Biochemist: The target is bacterial flavodoxin: MSKIGIYYGSTTGNTQEVAEEIAKKLNVDKSDLHDVAKANSDFSSYSTILFGSSTLGFGDLQDDWEDYIGKVKSADLSGKKVALFGCGDSSSYSDTFCDAVGKIYQTVKDKGCQLIGQVSTEGYTYDSSEALVNGQFVGLLIDNDNESDMTDERISNWVENLKKEI

The starting minibinder is: VAISPKFRDDSGRYDLRKVRRRIRHLLRRIALEAAYLAAQRAKARSREGLSPKERAAFRGRLRYYRAYRAELIALLRVL

Predicted structure:
Amino acid sequence: MSKIGIYYGSTTGNTQEVAEEIAKKLNVDKSDLHDVAKANSDFSSYSTILFGSSTLGFGDLQDDWEDYIGKVKSADLSGKKVALFGCGDSSSYSDTFCDAVGKIYQTVKDKGCQLIGQVSTEGYTYDSSEALVNGQFVGLLIDNDNESDMTDERISNWVENLKKEI
Amino acid sequence: VAISPKFRDDSGRYDLRKVRRRIRHLLRRIALEAAYLAAQRAKARSREGLSPKERAAFRGRLRYYRAYRAELIALLRVL
């Protein structure tokens, strides 16, 4: 069985809640759920890694991710499967919707890992997102500010599809 | 405004490094949102006005601006 590590950056708790729900549905122990504010970058015990960040303001990474991203840049991700997730506000910031997820994607895409968990853009309303690559979202995008009624289904469907790729 | 427990260490005391970092981010966000809101207010007064989508974004960004200011005030009391 592949071992999964989940790494999240959250300021208001929104992305932490998403990360905890994903961990529950994937049966990931609390010891493998990491806040990037305190996490190292030793991924050697995981075959699959999930990275999650809220998007702040004008498309920025979450505060703790700004410090952590450099550790990911210098880490060895060869042979790993990587899935991405994040939270954004598609009404207030429709032109930078979940850009932090796209920024993490750009950091990991050339590090020898296999990106998994891409998502259709169907059902989303937004103007622009750095998480949109080749017609798909590079990960799970959650909008609890405008579409909170869809969150449980989006997480559940994503996790069920992700299990097929792990 | 309640301060997130993530800014406390294991002993329950505030981690002032994290608090100061959050304050710097809030100051940047407040300045950027104030500039956006001022520009949109000017557009609202012009002949063009704001579209319904632009009005919704304005209302959302104003809520973030106010929340950032409230959080900043709360965090400054920790220092």
């Amino acid at each position: 069985m592949s071992k999964i590590g989940i790494y999240y950056g959250s300021t208001t708790g929104n992305t932490q809640e998403v990360a905890e729900e994903i961990a529950k549905k994937l049966n990931v122990d609390k010891s493998d759920l990491h806040d990037v504010a305190k996490a190292n970058s030793d991924f050697s015990s995981y075959s699959t890694i999930l990275f999650g960040s809220s998007t702040l303001g004008f498309g920025d990474l979450q505060d703790d991710w700004e410090d952590y991203i450099g550790k990911v840049k210098s880490a060895d991700l060869s042979g790993k499967k990587v899935a991405l997730f994040g939270c954004g506000d598609s009404s207030s910031y429709s032109d930078t919707f979940c850009d932090a997820v796209g920024k993490i994607y750009q950091t990991v895409k050339d590090k020898g890992c296999q990106l998994i968990g891409q998502v259709s853009t169907e059902g989303y309303t937004y103007d622009s997102s750095e998480a949109l690559v080749n017609g798909q979202f590079v990960g799970l995008l959650i909008d609890n500010d405008n579409e909170s009624d869809m969150t449980d289904e989006r997480i559940s469907n994503w996790v069920e599809n992700l299990k097929k790729e792990i | 405004v309640a301060i997130s427990p993530k800014f406390r260490d294991d002993s329950g005391r505030y981690d002032l490094r994290k608090v100061r970092r959050r304050i710097r981010h809030l100051l940047r966000r407040i300045a950027l949102e104030a500039a956006y809101l001022a520009a949109q207010r000017a557009k609202a007064r012009s002949r063009e006005g704001l579209s319904p989508k632009e009005r919704a974004a304005f209302r959302g960004r104003l809520r973030y601006y106010r929340a950032y200011r409230a959080e900043l005030i709360a965090l400054l009391r920790v220092l």

Structural biologist: All structures and binding outcomes here are computed predictions, not measurements.

Biochemist: R22, in the binder's first helix, forms a salt bridge with target D63. Is predicted binding better after R22L?

Structural biologist: No, it's far worse, and the model cannot place the mutant reliably. Leucine cannot pair with a carboxylate, which probably costs an anchor. R22 stays.

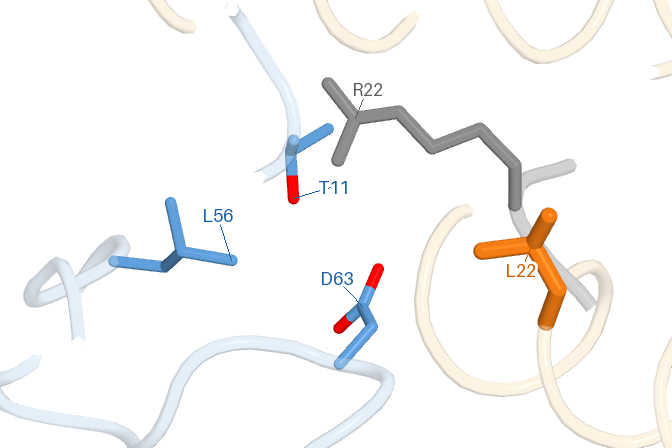
R22L near target T11, L56 and D63, with the old side chain gray, the new one orange and target residues blue. Only one of the repeated predictions is pictured each time, with dashes for its possible hydrogen bonds; the text follows the consensus of the predictions, so the two can differ.

Biochemist: Binder loop residue K6 touches target S10, hydrogen-bonds to its backbone and pairs with D64. In which direction does K6Y push predicted binding?

Structural biologist: Upward. Tyrosine lies against target T11 and D64 and hydrogen-bonds to D64, while binder R21 and H25 gain contacts with this acidic patch. Combining packing with a hydrogen bond seems to suit the site. This becomes the baseline.

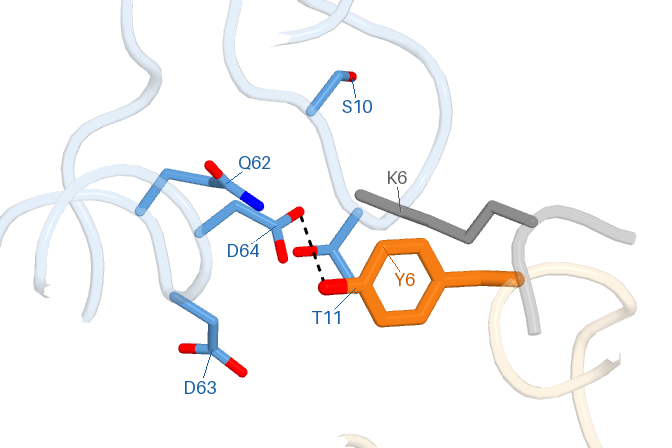
K6Y with target S10, T11, Q62, D63 and D64.

Biochemist: Suppose Y6L replaced that tyrosine on target T11 and D64. Would the model expect a poorer binder?

Structural biologist: Yes, a poorer one. Leucine rests on target A37 and K38 instead, and binder R21 shifts its packing from D63 and D64 to D67. Greasiness alone apparently cannot replace the ring and hydroxyl, so Y6 stays.

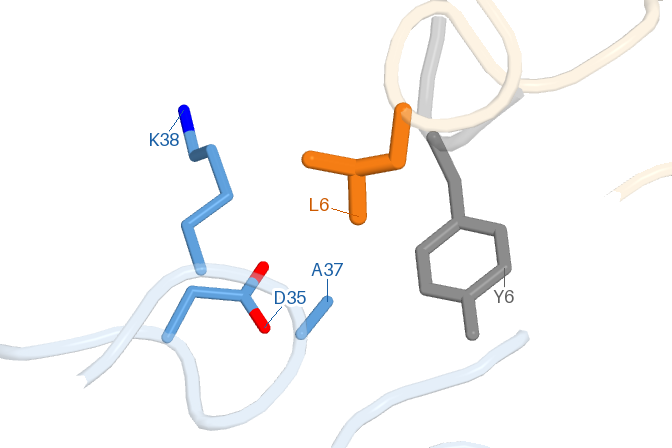
Y6L near target D35, A37 and K38, with the old binder overlaid on the new pose.

Biochemist: Binder A2 and R17 have no lasting contacts, while H25 packs against target D63 and hydrogen-bonds to D63 and E66. How does A2E/R17Y/H25N fare in the predictions?

Structural biologist: It fares better and becomes the baseline. Y17 packs against and hydrogen-bonds to target D67, N25 keeps the histidine's hydrogen bonds, and E2 stays free. Binder R21 also reaches the D63 backbone. The added contacts may explain the gain, but no single substitution can take the credit.

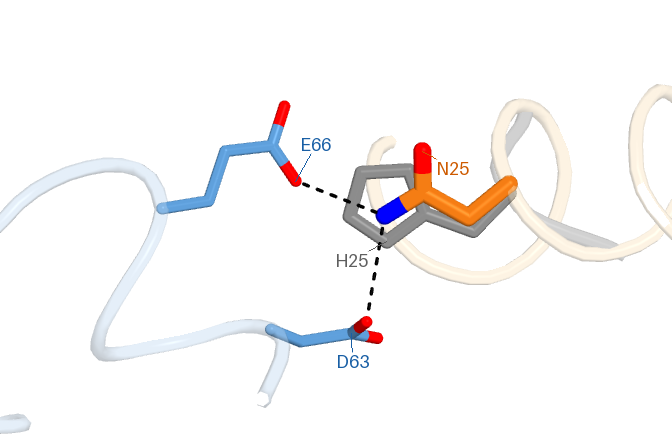
H25N with target D63 and E66.

Biochemist: Binder E33 lies against target F58 and Y93, hydrogen-bonding to Y93. Is E33D predicted to be neutral?

Structural biologist: Yes, neutral. The shorter aspartate keeps the hydrogen bond but loses the packing, and binder R61 gains a salt bridge with target D95. The changes may offset each other. The baseline keeps E33.

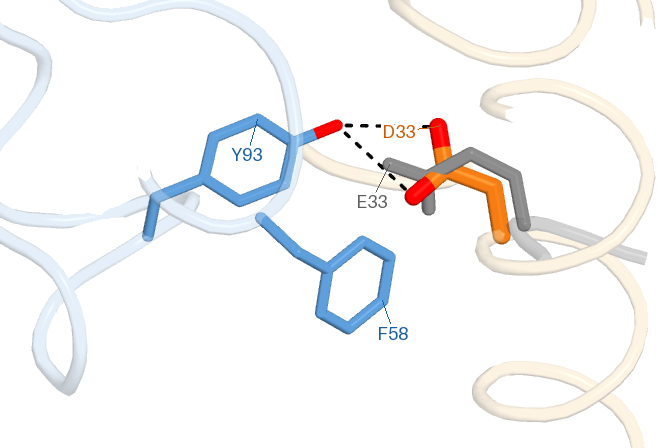
E33D with target F58 and Y93.

Biochemist: R63, in the binder's second helix, only grazes target S92. Does R63M improve predicted binding?

Structural biologist: No, it's essentially unchanged. Methionine makes no lasting contact, suggesting this position contributes little. R63 stays.

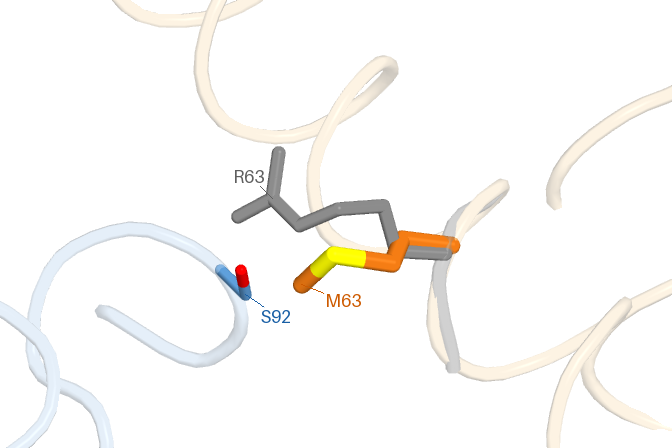
R63M near target S92.

Biochemist: Binder Y64 packs against target D89, S92 and Y93 and hydrogen-bonds to D89. Which way does Y64L move predicted binding?

Structural biologist: Downward. Leucine touches only Y93. This polar target loop probably needs the ring's reach and its hydroxyl, so the tyrosine remains.

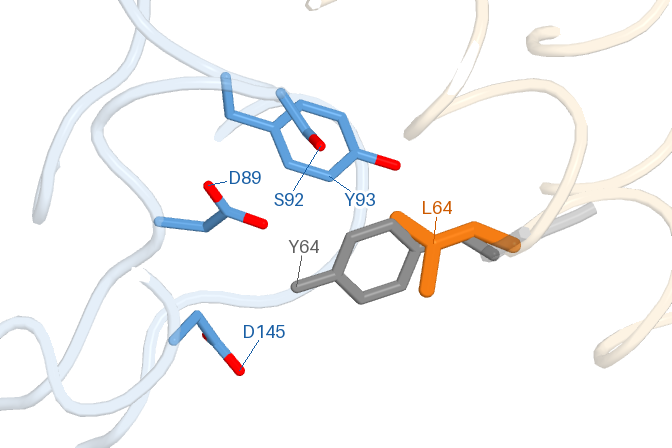
Y64L with target D89, S92, Y93 and D145.

Biochemist: Binder R21 packs against target D63 and D64, hydrogen-bonds to the D63 backbone and pairs with D64 and D67. Would R21K make a poorer binder in the model?

Structural biologist: Yes, a much poorer one. Lysine pairs with target E66 and D67 but leaves D63 and D64. Charge alone seems insufficient: arginine's broad guanidinium group can bond in several directions at once. R21 stays.

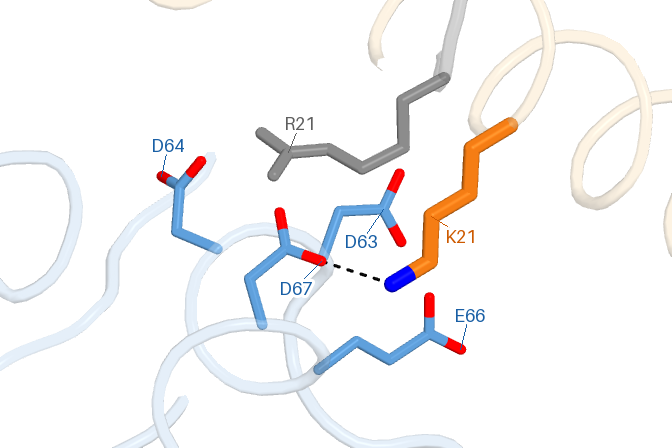
R21K with target D63, D64, E66 and D67.

Biochemist: Back to binder E33, on target F58 and Y93. How does E33A compare with the baseline computationally?

Structural biologist: About equally, so it isn't adopted. Alanine touches F58 but loses Y93, and binder R61 trades F58 for a salt bridge with D95. Together with E33D, this suggests that neither the glutamate's length nor its charge is essential.

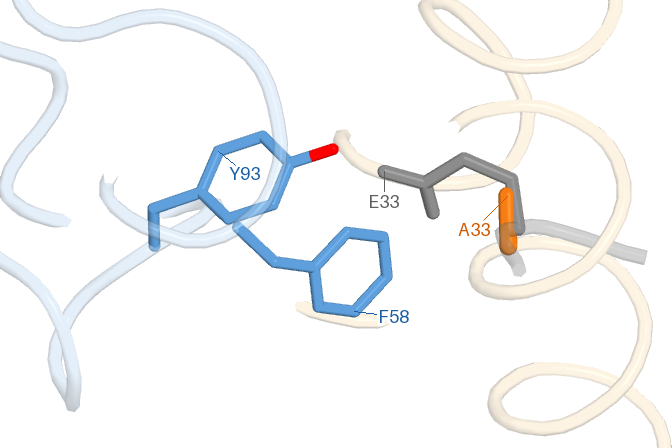
E33A with target F58 and Y93.

Biochemist: Binder R28 pairs with target D60, E33 contacts F58 and Y93, and G60 skims S92. Is R28E/E33Q/G60A neutral in the predictions?

Structural biologist: No, it's strongly detrimental and is dropped. The pose shifts, E28 loses contact, and Q33 and A60 merely brush target F58 and D95. Repulsion between E28 and target D60 is a plausible cause, though that substitution isn't isolated.

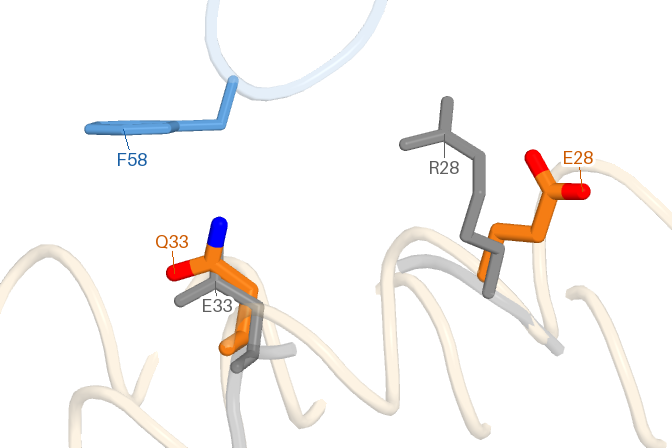
E33Q and R28E with target F58, the old binder overlaid on the new pose.

Biochemist: Binder K18 brushes target A37 and D64, R21 grips D63, D64 and D67, and Y64 sits on D89, S92 and Y93. Is predicted binding better after K18P/R21E/Y64L?

Structural biologist: No, far worse, with no trustworthy pose, so the baseline stands. Y64L is already unfavorable alone, glutamate would face an acidic cluster, and proline may disrupt the first helix. Their shares can't be separated.

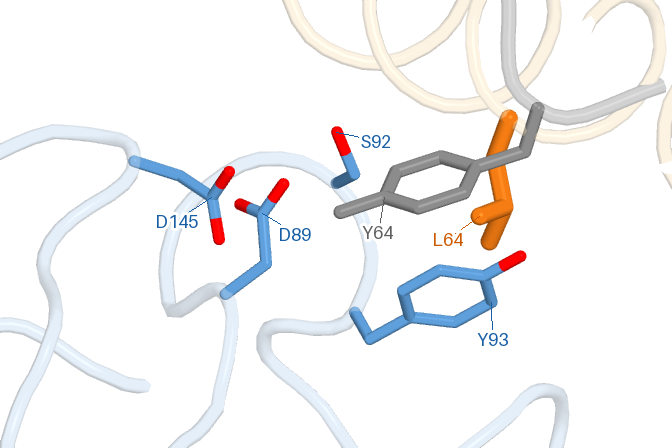
Y64L with target D89, S92, Y93 and D145, the mutant overlaid on the earlier pose.

Biochemist: A57, in the binder's second helix, lightly touches target S91 and S92. Where does A57L push predicted binding?

Structural biologist: Nowhere; it stays put. Leucine packs against S92, but a small polar residue probably offers little hydrophobic surface to bury. A57 remains.

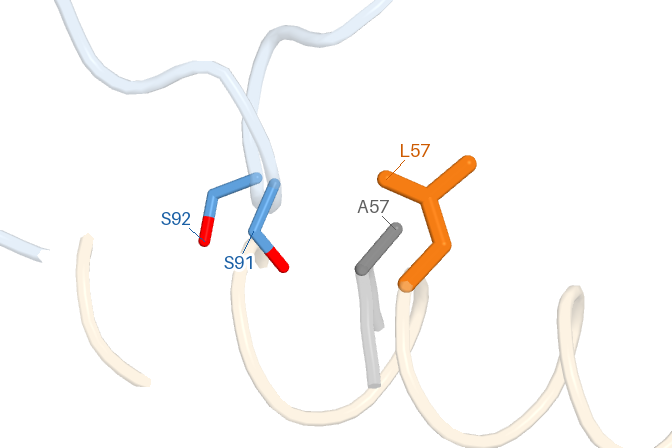
A57L with target S91 and S92.

Biochemist: Binder S4 grazes target T11, Y6 contacts T11 and D64, and N25 hydrogen-bonds to D63 and E66. With S4D/Y6R/N25R, would we expect a poorer binder?

Structural biologist: Yes, far poorer in the model, so it's set aside. D4 has no lasting contact, R6 bonds to target S10 and D64 as the original lysine did, and R25 packs against D63 and E66 without the hydrogen bonds. Binder Y17 and R21 lose hydrogen bonds too. Extra arginines apparently don't make up for a disturbed network, though the blame can't be assigned.

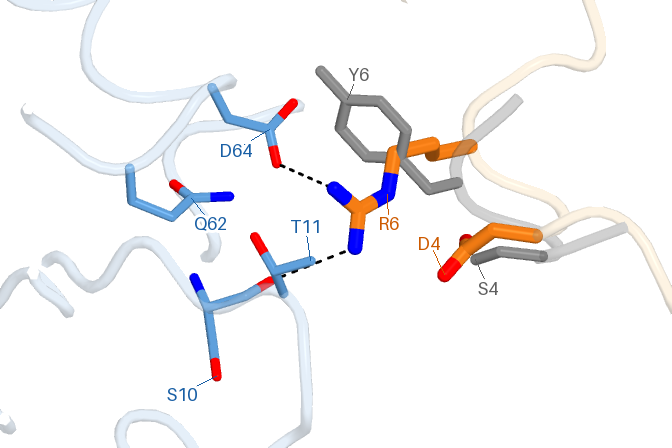
Y6R and S4D with target S10, T11, Q62 and D64, the old binder overlaid on the new pose.

Biochemist: R29, in the binder's first helix, rests on target L56 and pairs with D60 and D63. How is R29W predicted to fare?

Structural biologist: Better, and it becomes the baseline. Tryptophan covers target L56 and G57 and hydrogen-bonds to D60. Burying that nonpolar surface while keeping a polar link probably outweighs the lost salt bridges, along with binder N25's bond to D63 and E33's packing on Y93.

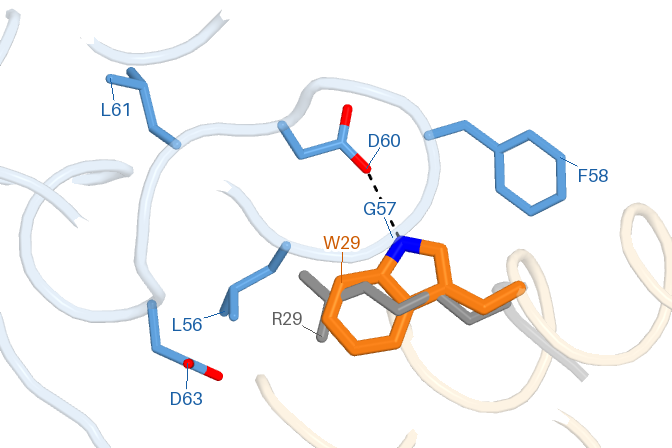
R29W with target L56, G57, F58, D60, L61 and D63.

Biochemist: Binder L32 packs against target F58, while G60 and R63 skim S92. Is L32V/G60T/R63F computed to be neutral?

Structural biologist: No, it's very detrimental and isn't kept. V32 still meets F58, T60 packs against S92, and F63 finds no steady partner. Binder D10 and K53 lose salt bridges to target K38 and D127, and binder R61 leaves F58. The local contacts don't explain so large a drop, though valine and threonine may weaken the helices.

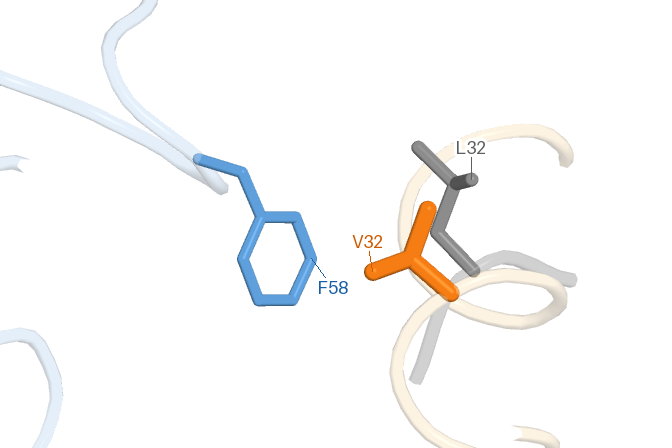
L32V with target F58.

Biochemist: Binder R22 still pairs with target D63. Is predicted binding better after R22G?

Structural biologist: No, it's worse. Glycine hardly reaches D63, and binder R21 loses its packing on target E66. Leucine and glycine both remove the salt bridge, which is the likely shared cause. R22 stays.

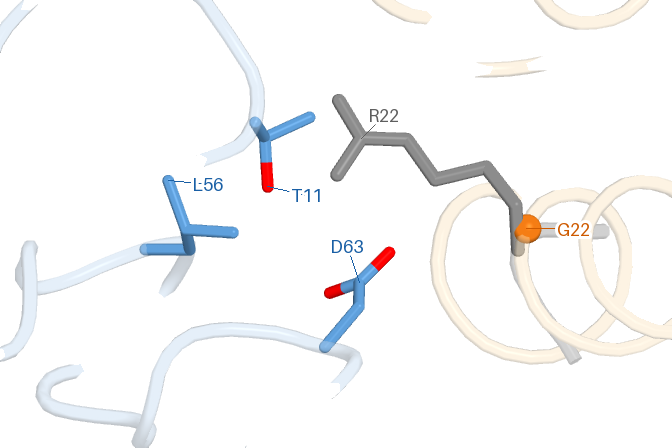
R22G near target T11, L56 and D63.

Biochemist: Binder D10 pairs with target K38, R21 engages D63, D64, E66 and D67, and R28 pairs with D60. In which direction does D10E/R21F/R28L push predicted binding?

Structural biologist: Sharply downward, with no reliable pose, and it's dropped. Putting hydrophobic residues in place of arginines that face carboxylates probably matters most, but the substitutions aren't separated.

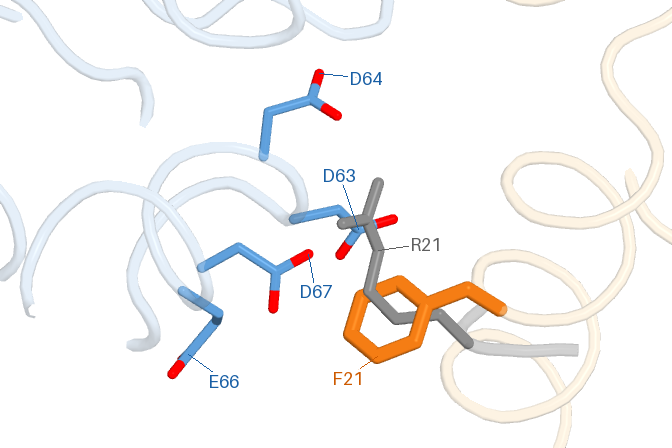
R21F with target D63, D64, E66 and D67.

Biochemist: Which design comes out best overall?

Structural biologist: The one carrying A2E/K6Y/R17Y/H25N/R29W, which has a confidently modelled interface and is predicted to bind far better than the start: VEISPYFRDDSGRYDLYKVRRRIRNLLRWIALEAAYLAAQRAKARSREGLSPKERAAFRGRLRYYRAYRAELIALLRVL

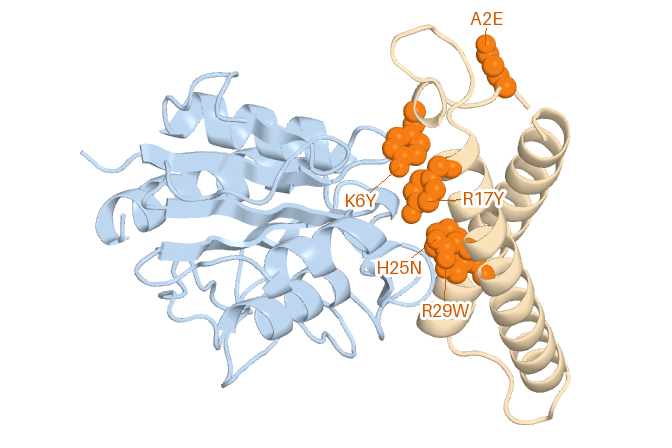
The final complex, with the target pale blue, the binder pale orange and side chains that differ from the start as orange spheres.

Biochemist: So what does this target want from a binder?

Structural biologist: The predictions favor arginines along the first helix, facing the target's acidic stretch from D60 to D67. Binder R21 and R22 have the clearest support, with R24 and R28 also forming salt bridges. They also favor aromatic side chains that both pack and donate a hydrogen bond: binder Y6 on target T11 and D64, W29 on L56, G57 and D60, and Y64 on D89, S92 and Y93.

Binder Y17 and N25 add hydrogen bonds to the acidic patch, though their evidence is joint, and L32 and R61 cover target F58. Binder positions 33, 57 and 63 tolerate the single substitutions tried, without gain.

The predictions argue against leucine in place of binder Y6 or Y64, removing R22, or even lysine at 21. Combinations that put acidic or hydrophobic residues at 21 or 28 also fare badly. Positive charge appears to help where its geometry fits, while at 6 and 29 a hydrogen-bonding ring is predicted to do better.